Side-chain substitutions in a minibinder against a fructose PTS component

The target is the bacterial PTS system fructose-specific EIIABC component.

Target sequence: MILQNAFKPATIKIGLESEDKDELLEELIDVLAKNYPGGMVFPRESVLKALWAREEKMSTGIYKGVAVPHATVDGIDSLRGVLGISKKGIEYESLDGNPVYLVFLLVSPPSEAEIHLDALKQIALLIQDSLLLENLMKAATPEKVYSLIRGFEESIGAM

Starting binder sequence: MSSELKITPLKDEDEKNVVARISYDGSELILYRHDDGTYSYEVESGELKAVKILAMHMYIDVNYN

Modelled complex:
């Protein structure tokens, strides 16, 4: 249950305040840091630097208002994510030139590269489901978002 | 026609900076790597789909050290 573990209600933020990519990465990292396990050091600078380094290779704003900022980071303990929803749209420099409304942030240690790639594959399948994508963008609560993700994973893998 | 996602890495003999072909459901993208370390793509055939776009990112991620 890769996506259910990466995107829990505590790391789902509806109503992103950011207007551009710079602000967005900081806003999402703040959510991640707030929910990082107690007793562990959150490597904020390394995470931000890795996300930008990856972003500069090719924009992770893919299409249909979705972005998937992601990176491998040595200081992170396991695959972790933040799901964000913007009502007003974010200037992300997406590949299709459109604003972003739904964001899946993923960070992981190098030792979890296979799990990270599997998460990206599942997000790709999720995004291709137009009804599911619309329902995610309209969701009013983190619990609704989580329920939609859980239902999706059950439909593709748990069977 | 195959609906499988296929990523075909290309050898260094290609002077066009082509590094991979991504095929899915009868369509293809060509992935390019530039000297400054950035990537771009071209839709060679078919519709642009999320699976193909994220496959490009997965290829970049595997080769990002």
């Amino acid at each position: 249950m890769i996506l259910q573990n990466a995107f829990k209600p505590a790391t789902i933020k509806i109503g992103l305040e950011s207007e551009d990519k710079d602000e967005l990465l900081e806003e999402l990292i703040d959510v991640l840091a707030k929910n990082y396990p107690g007793g562990m050091v959150f490597p904020r600078e390394s995470v931000l630097k890795a996300l930008w380094a990856r972003e500069e290779k090719m924009s992770t704003g893919i299409y249909k208002g979705v972005a998937v900022p992601h990176a491998t980071v040595d200081g992170i303990d396991s695959l972790r994510g933040v799901l964000g929803i913007s009502k007003k749209g974010i200037e992300y420099e997406s590949l299709d030139g459109n604003p972003v409304y739904l964001v899946f942030l993923l960070v992981s240690p190098p030792s979890e590269a296979e799990i990270h790639l599997d998460a990206l594959k599942q997000i790709a399948l999720l995004i291709q489901d137009s009804l599911l994508l619309e329902n995610l963008m309209k969701a009013a609560t983190p619990e609704k978002v989580y329920s939609l993700i859980r239902g999706f994973e059950e439909s593709i893998g748990a069977m | 026609m195959s609906s499988e996602l296929k990523i075909t890495p290309l050898k260094d003999e290609d002077e066009k900076n082509v590094v991979a072909r991504i095929s899915y459901d009868g369509s293809e993208l060509i992935l390019y790597r530039h000297d400054d370390g950035t990537y771009s793509y071209e839709v060679e055939s078919g519709e642009l789909k999320a699976v193909k776009i994220l496959a490009m990112h997965m290829y970049i991620d595997v080769n990002y050290n």

All structures and effects on binding described here are predicted by computation, and none has been measured in the laboratory.

The first mutant, K49D, is predicted to bind better than the starting design. This binder loop residue lies just before the helix, and both lysine and aspartate only graze the target's Tyr63 and Gln128. The contacts do not explain the gain, although aspartate often stabilizes the beginning of a helix and may do so here. K49D becomes the baseline, the design on which the next mutant is built and against which it is judged.

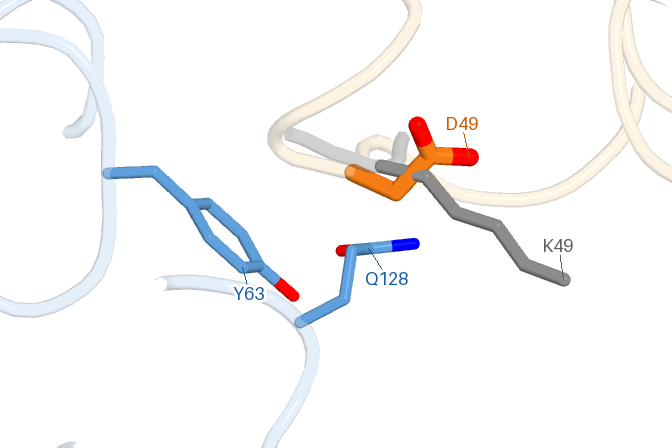
K49D beside target Tyr63 and Gln128, with the old side chain in gray, the new one in orange and target residues in blue. Dashes in these pictures mark polar contacts in a single prediction; some don't hold up in repeat predictions, and the text doesn't count them.

With I53R/Y64A, computed binding goes down. In the binder helix, Arg53 keeps the isoleucine's contacts with target Ile62 and Tyr63 and adds a hydrogen bond to the Ile62 backbone. In the terminal loop, Ala64 touches target Lys57 but lacks the backbone hydrogen bond that Tyr64 makes to it. Either mutation could be responsible, and neither is kept.

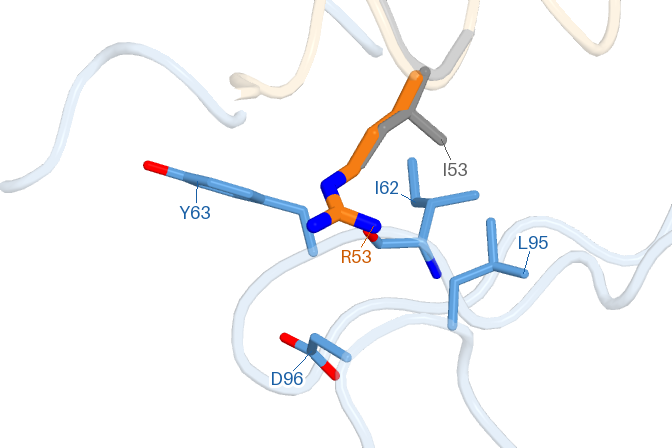
I53R with target Ile62, Tyr63, Leu95 and Asp96.

Y39F is computed to be favorable and joins the baseline. On the binder's fourth strand, either aromatic residue rests against target Lys57 and Met58 and forms a backbone-to-backbone hydrogen bond with Lys57. The hydroxyl is evidently dispensable, and removing it may lower the cost of burying the ring against nonpolar atoms.

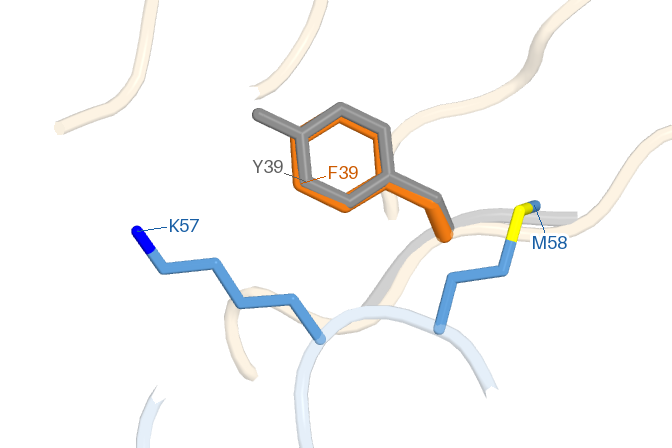
Y39F beside target Lys57 and Met58.

M1H leaves computed binding essentially unchanged. Neither side chain at the binder's amino terminus makes a lasting contact with the target, and the baseline retains methionine.

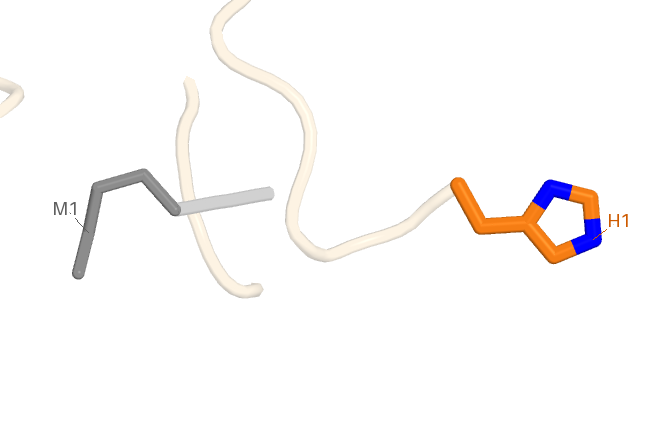
M1H, with the old binder superimposed on the new pose and no target residue near enough to draw.

A50G/V51I is predicted to be tolerated, without a gain. At the start of the binder helix, Gly50 preserves a backbone hydrogen bond to target Gln128 but gives up the alanine's packing against Tyr63, Ile127 and Gln128. Binder Ile51 reaches target Ala124 and Leu125 as well as Gln128, the valine's only partner. The loss and the gain may cancel, and the pair is not adopted.

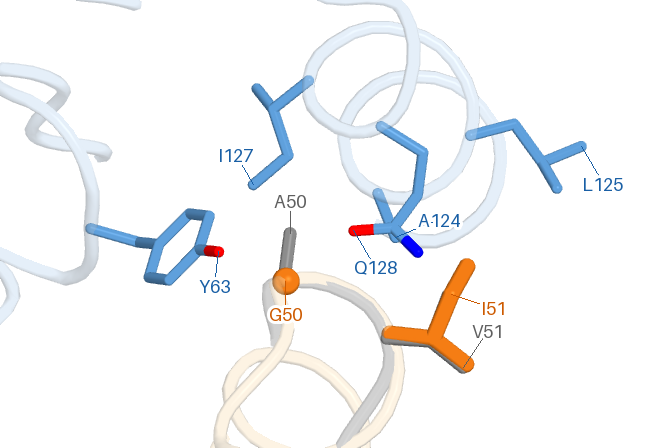
A50G/V51I with target Tyr63, Ala124, Leu125, Ile127 and Gln128.

The modelled interaction gets much weaker with S40N/V51G, which is discarded. Binder strand position 40 only brushes target Met58 before and after. Gly51, however, loses the valine's packing against target Gln128, and binder Ala50 loses both its packing and its hydrogen bond to that residue. This points to the glycine, which may also loosen the helix, though the mutations are not tested separately.

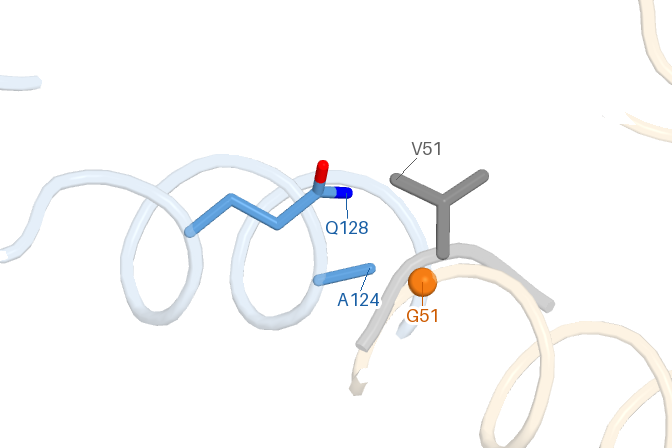
V51G beside target Ala124 and Gln128.

M58L is predicted to be damaging, so the binder helix keeps its methionine. Leucine meets the same target residues, Leu117, Leu120 and Lys121, but nearby binder Leu54 loses contact with target Ile123. The flexible, unbranched methionine probably fits this surface in a way that a branched side chain of similar size cannot.

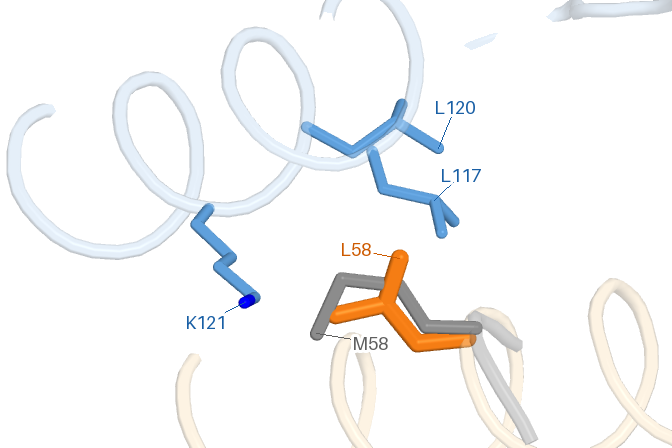
M58L against target Leu117, Leu120 and Lys121.

Computed binding goes up with V51I/L54M, and both helix mutations enter the baseline. Binder Ile51 again adds target Ala124 and Leu125. Where binder Leu54 touches target Ile62, Ile123 and Ala124, methionine reaches Val68, Leu120 and Ala124. Binder Leu48 also gains a backbone hydrogen bond to target Tyr63, and binder His57 a contact with Ile62. The two longer side chains seem to fill this hydrophobic surface more fully, but their individual shares are unknown.

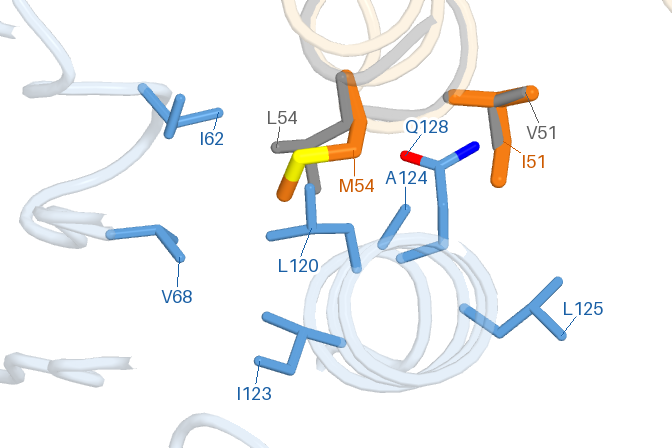
V51I/L54M among target Ile62, Val68, Leu120, Ile123, Ala124, Leu125 and Gln128.

K52M is computed to be neutral and is not carried forward. Although it lies in the binder helix, position 52 has no persistent target contact with either side chain. Small shifts in the contacts of its neighbors bring no net benefit.

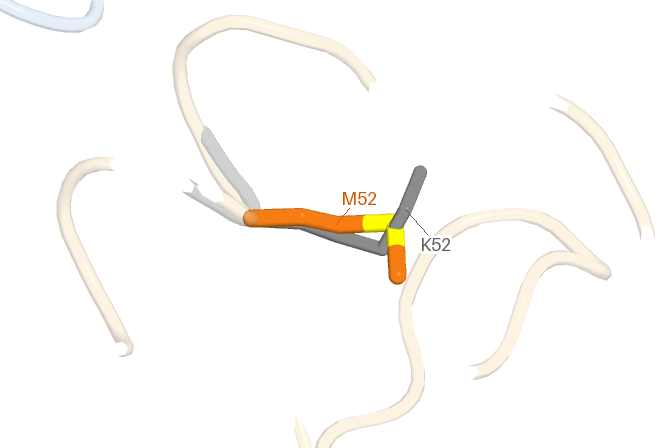
K52M, with no target residue close enough to be shown.

The L48Y/I53E mutant is predicted to bind worse, and the baseline stands. In the binder loop, Tyr48 still lies against target Tyr63 but lacks the leucine's backbone hydrogen bond to it. In the helix, Glu53 retains target Ile62 and loses Tyr63. Both mutations thus reduce contact with the same tyrosine, and a charge beside the nonpolar Ile62 may carry a further cost.

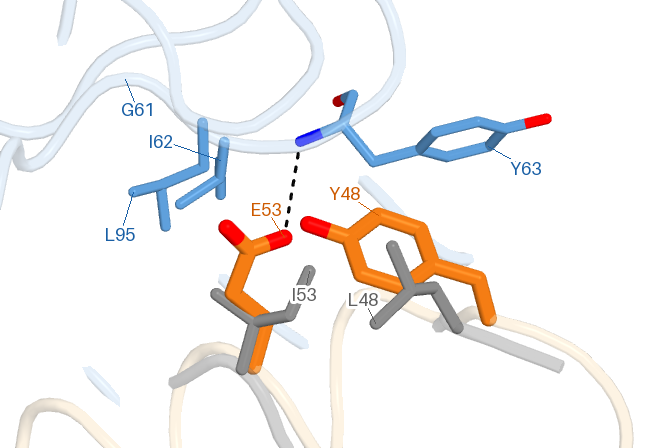
L48Y/I53E with target Gly61, Ile62, Tyr63 and Leu95.

D49S/M54W is computed to be strongly unfavorable and is dropped. Binder Ser49, like the aspartate, makes only glancing contact. Binder Trp54 keeps target Leu120 and Ala124 but exchanges Val68 for Lys121. Binder Leu48 and Ala50 lose their backbone hydrogen bonds to the target, and Ile51 loses target Ala124. The bulky indole plausibly displaces the start of the helix, though removing the aspartate may contribute.

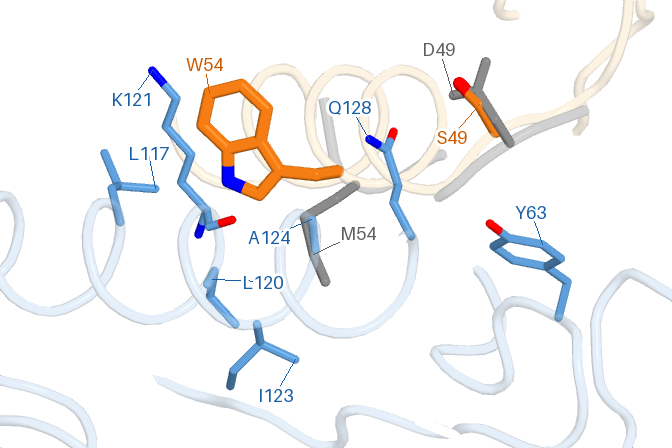
D49S/M54W with target residues including Tyr63, Leu120, Lys121, Ala124 and Gln128.

With F39D/H57W, computed binding goes down sharply. In the baseline, binder His57 hydrogen-bonds to target Arg54 and the Ser59 backbone while nestling against Met58, Thr60 and Ile62. The mutant cannot be placed reliably on the target, so its contacts are unknown. Tryptophan may be too large for the histidine's site, and aspartate removes the ring that covers target Lys57 and Met58. Neither is retained.

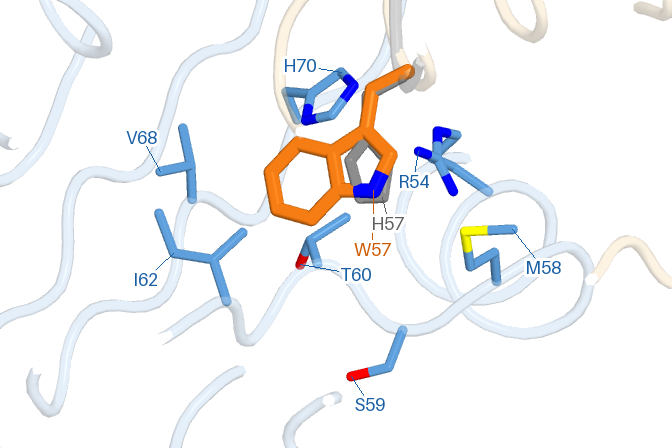
H57W with target Arg54, Met58, Ser59, Thr60, Ile62, Val68 and His70.

F39S/M58R is predicted to be damaging and is also set aside. Binder Ser39 preserves the backbone hydrogen bond with target Lys57 and the contact with target Met58, but no longer packs against the lysine. Binder Arg58 keeps the methionine's partners, bringing a charge close to target Leu117, Leu120 and Lys121. Lost aromatic packing and a poorly placed positive charge are both plausible causes.

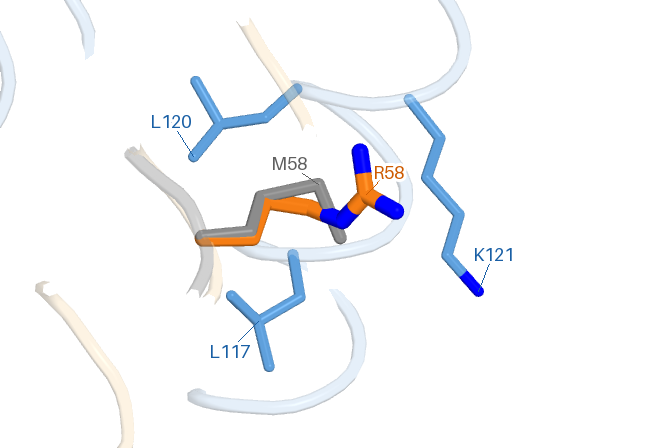
M58R against target Leu117, Leu120 and Lys121.

The modelled interaction gets stronger with V18A/I53G, which becomes the baseline. Binder loop position 18 has no stable target contact in either form. Gly53 gives up the isoleucine's packing against target Ile62 and Tyr63, and some neighboring contacts go too, including the hydrogen bond from binder Leu48. In exchange, Leu31 and Tyr41 on the binder's strands meet target Met58, and Tyr41 hydrogen-bonds to the backbone of target Leu95. Removing bulk may let the sheet settle closer, although an effect of Ala18 cannot be excluded.

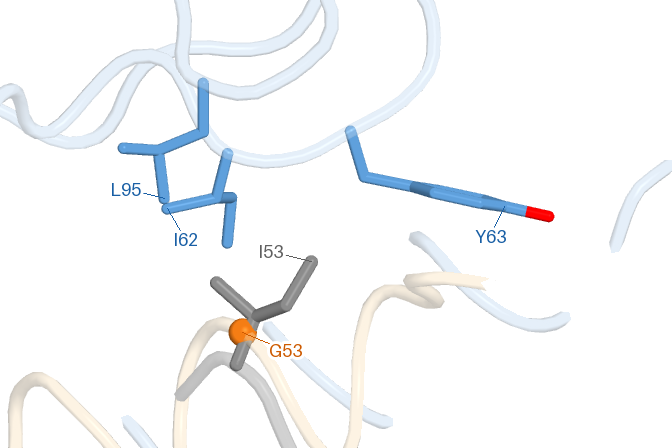
I53G with target Ile62, Tyr63 and Leu95.

I60Y is computed to be unfavorable, and the binder helix keeps Ile60. Isoleucine lies against target Arg54 and Met58, whereas tyrosine meets Arg54 and Lys57. Binder Phe39 loses its packing against that lysine and Tyr64 its hydrogen bond to it, suggesting that the new ring intrudes on a site already well occupied.

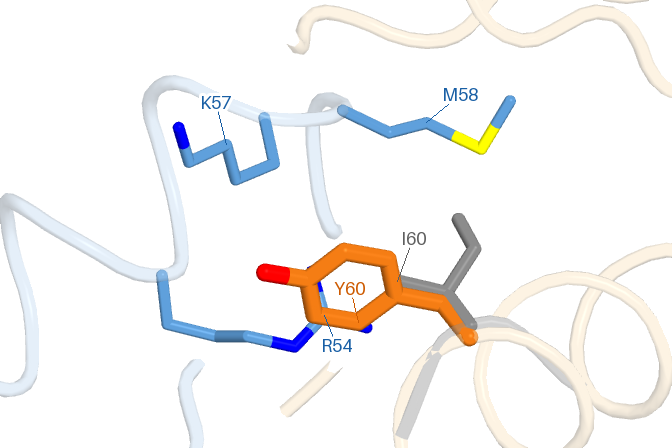
I60Y beside target Arg54, Lys57 and Met58.

The D49R/A50G mutant is predicted to bind worse and is not kept. In the current baseline, binder Asp49 packs against target Tyr63 and Gln128 and hydrogen-bonds to the latter, while arginine merely skims Tyr63. Binder Gly50 loses the alanine's close packing and its backbone hydrogen bond to Gln128. A new bond from binder Tyr24 to that glutamine apparently cannot make up for the looser start of the helix.

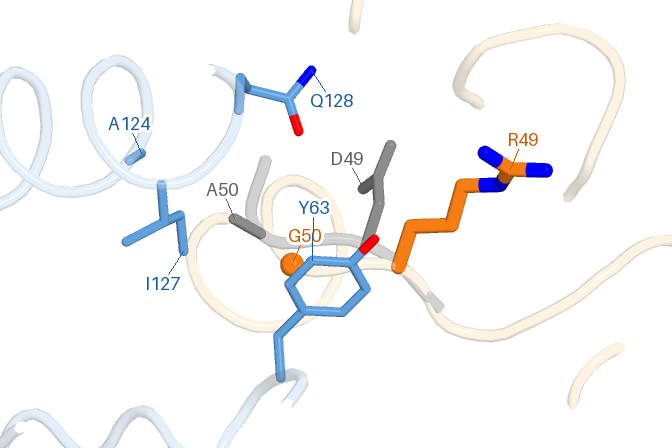
D49R/A50G with target Tyr63, Ala124, Ile127 and Gln128.

Y41M is predicted to be tolerated, leaving the baseline as it is. On the binder's fourth strand, methionine maintains contact with target Met58 but loses the tyrosine's packing and hydrogen bond to Leu95. Those interactions therefore appear dispensable.

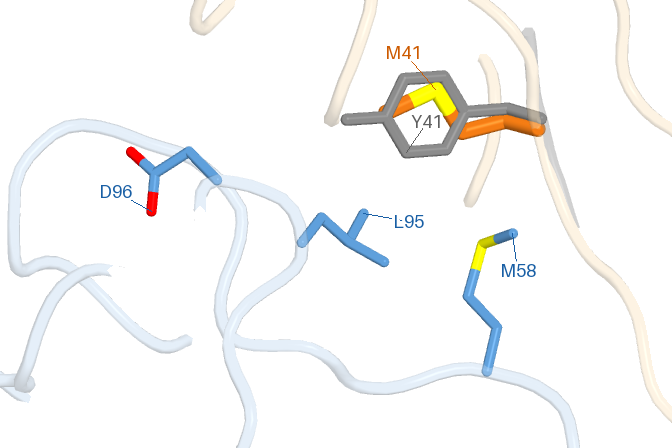
Y41M beside target Met58, Leu95 and Asp96.

With Y41W, computed binding stays about level, and tyrosine is retained. Tryptophan touches target Leu95 but gives up the hydrogen bond and the contact with target Met58, while binder Leu48 gains target Tyr63 and Asp96. The site seems able to accommodate large hydrophobic side chains of different shapes.

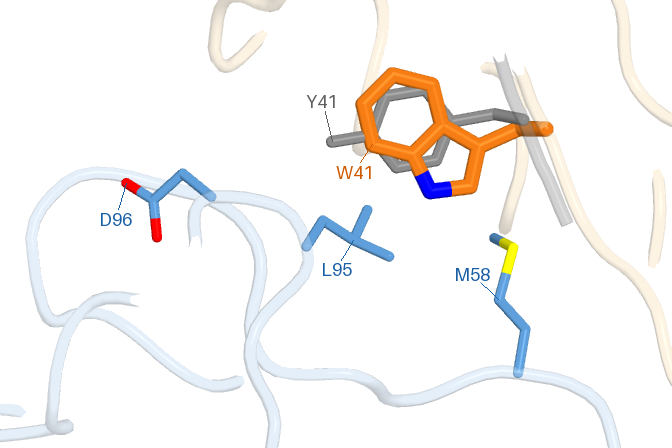
Y41W beside target Met58, Leu95 and Asp96.

Y41F/D49P is predicted to be severely damaging and is rejected. Binder Phe41 retains only the packing against target Leu95. Binder Pro49 loses the hydrogen bond to target Gln128 and scarcely reaches it or Tyr63, and binder Leu31 and Met54 lose target Met58 and Ile123, respectively. Because similar losses at position 41 are tolerated with tryptophan, proline is the likelier cause, perhaps by constraining the turn into the helix, but it is not tested alone.

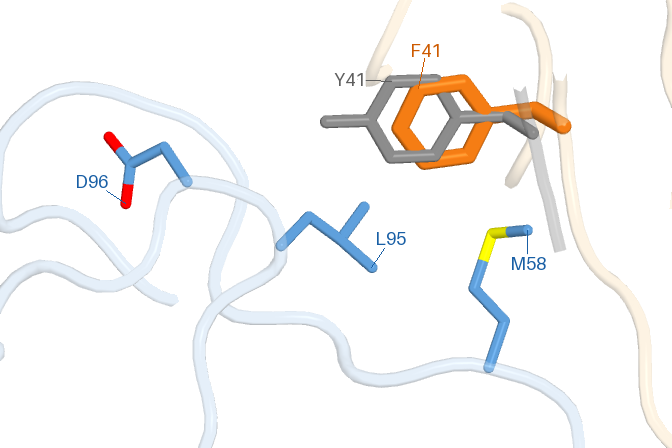
Y41F beside target Met58, Leu95 and Asp96.

The best design of the series carries V18A/Y39F/K49D/V51I/I53G/L54M. It is predicted to bind far better than the starting design, and its interface is modelled with confidence.

Final binder sequence: MSSELKITPLKDEDEKNAVARISYDGSELILYRHDDGTFSYEVESGELDAIKGMAMHMYIDVNYN

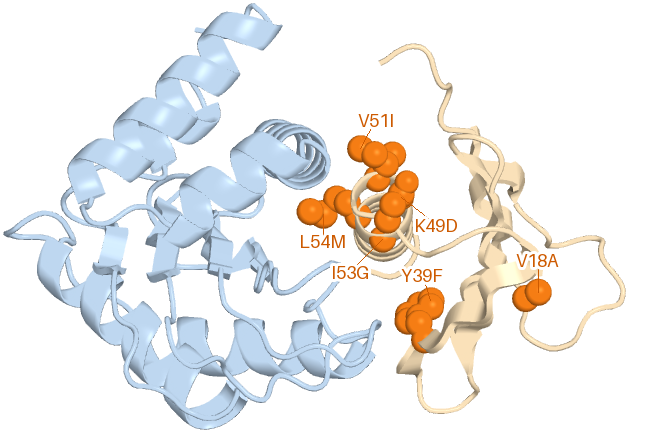
The final complex, with the target in pale blue, the binder in pale orange and side chains that differ from the start as orange spheres.

For this target, the predictions favor a binder helix with a closely fitted hydrophobic face. Binder Ala50 and Ile51 cover the region around target Ala124 to Gln128, preceded by an aspartate at 49 that can hydrogen-bond to Gln128. Flexible methionines suit binder positions 54 and 58, the first among target Ile62, Val68, Leu120, Ile123 and Ala124, and the second against Leu117, Leu120 and Lys121. The polar part of the site is served by binder His57, which bonds to target Arg54 and Ser59, and by Asp61, never mutated here, which forms a salt bridge with Arg54 and a hydrogen bond to target His70.

Around target Lys57 and Met58, the predictions favor phenylalanine at binder position 39 and a compact isoleucine at 60, while 41 accepts tyrosine, methionine or tryptophan. They argue against leucine at binder position 58 and tyrosine at 60. With the weaker evidence of paired mutations, they also favor glycine over a charged residue at 53, and disfavor small polar residues at 39, replacement of Asp49, glycine at 51, tryptophan at 54 or 57, and arginine at 58.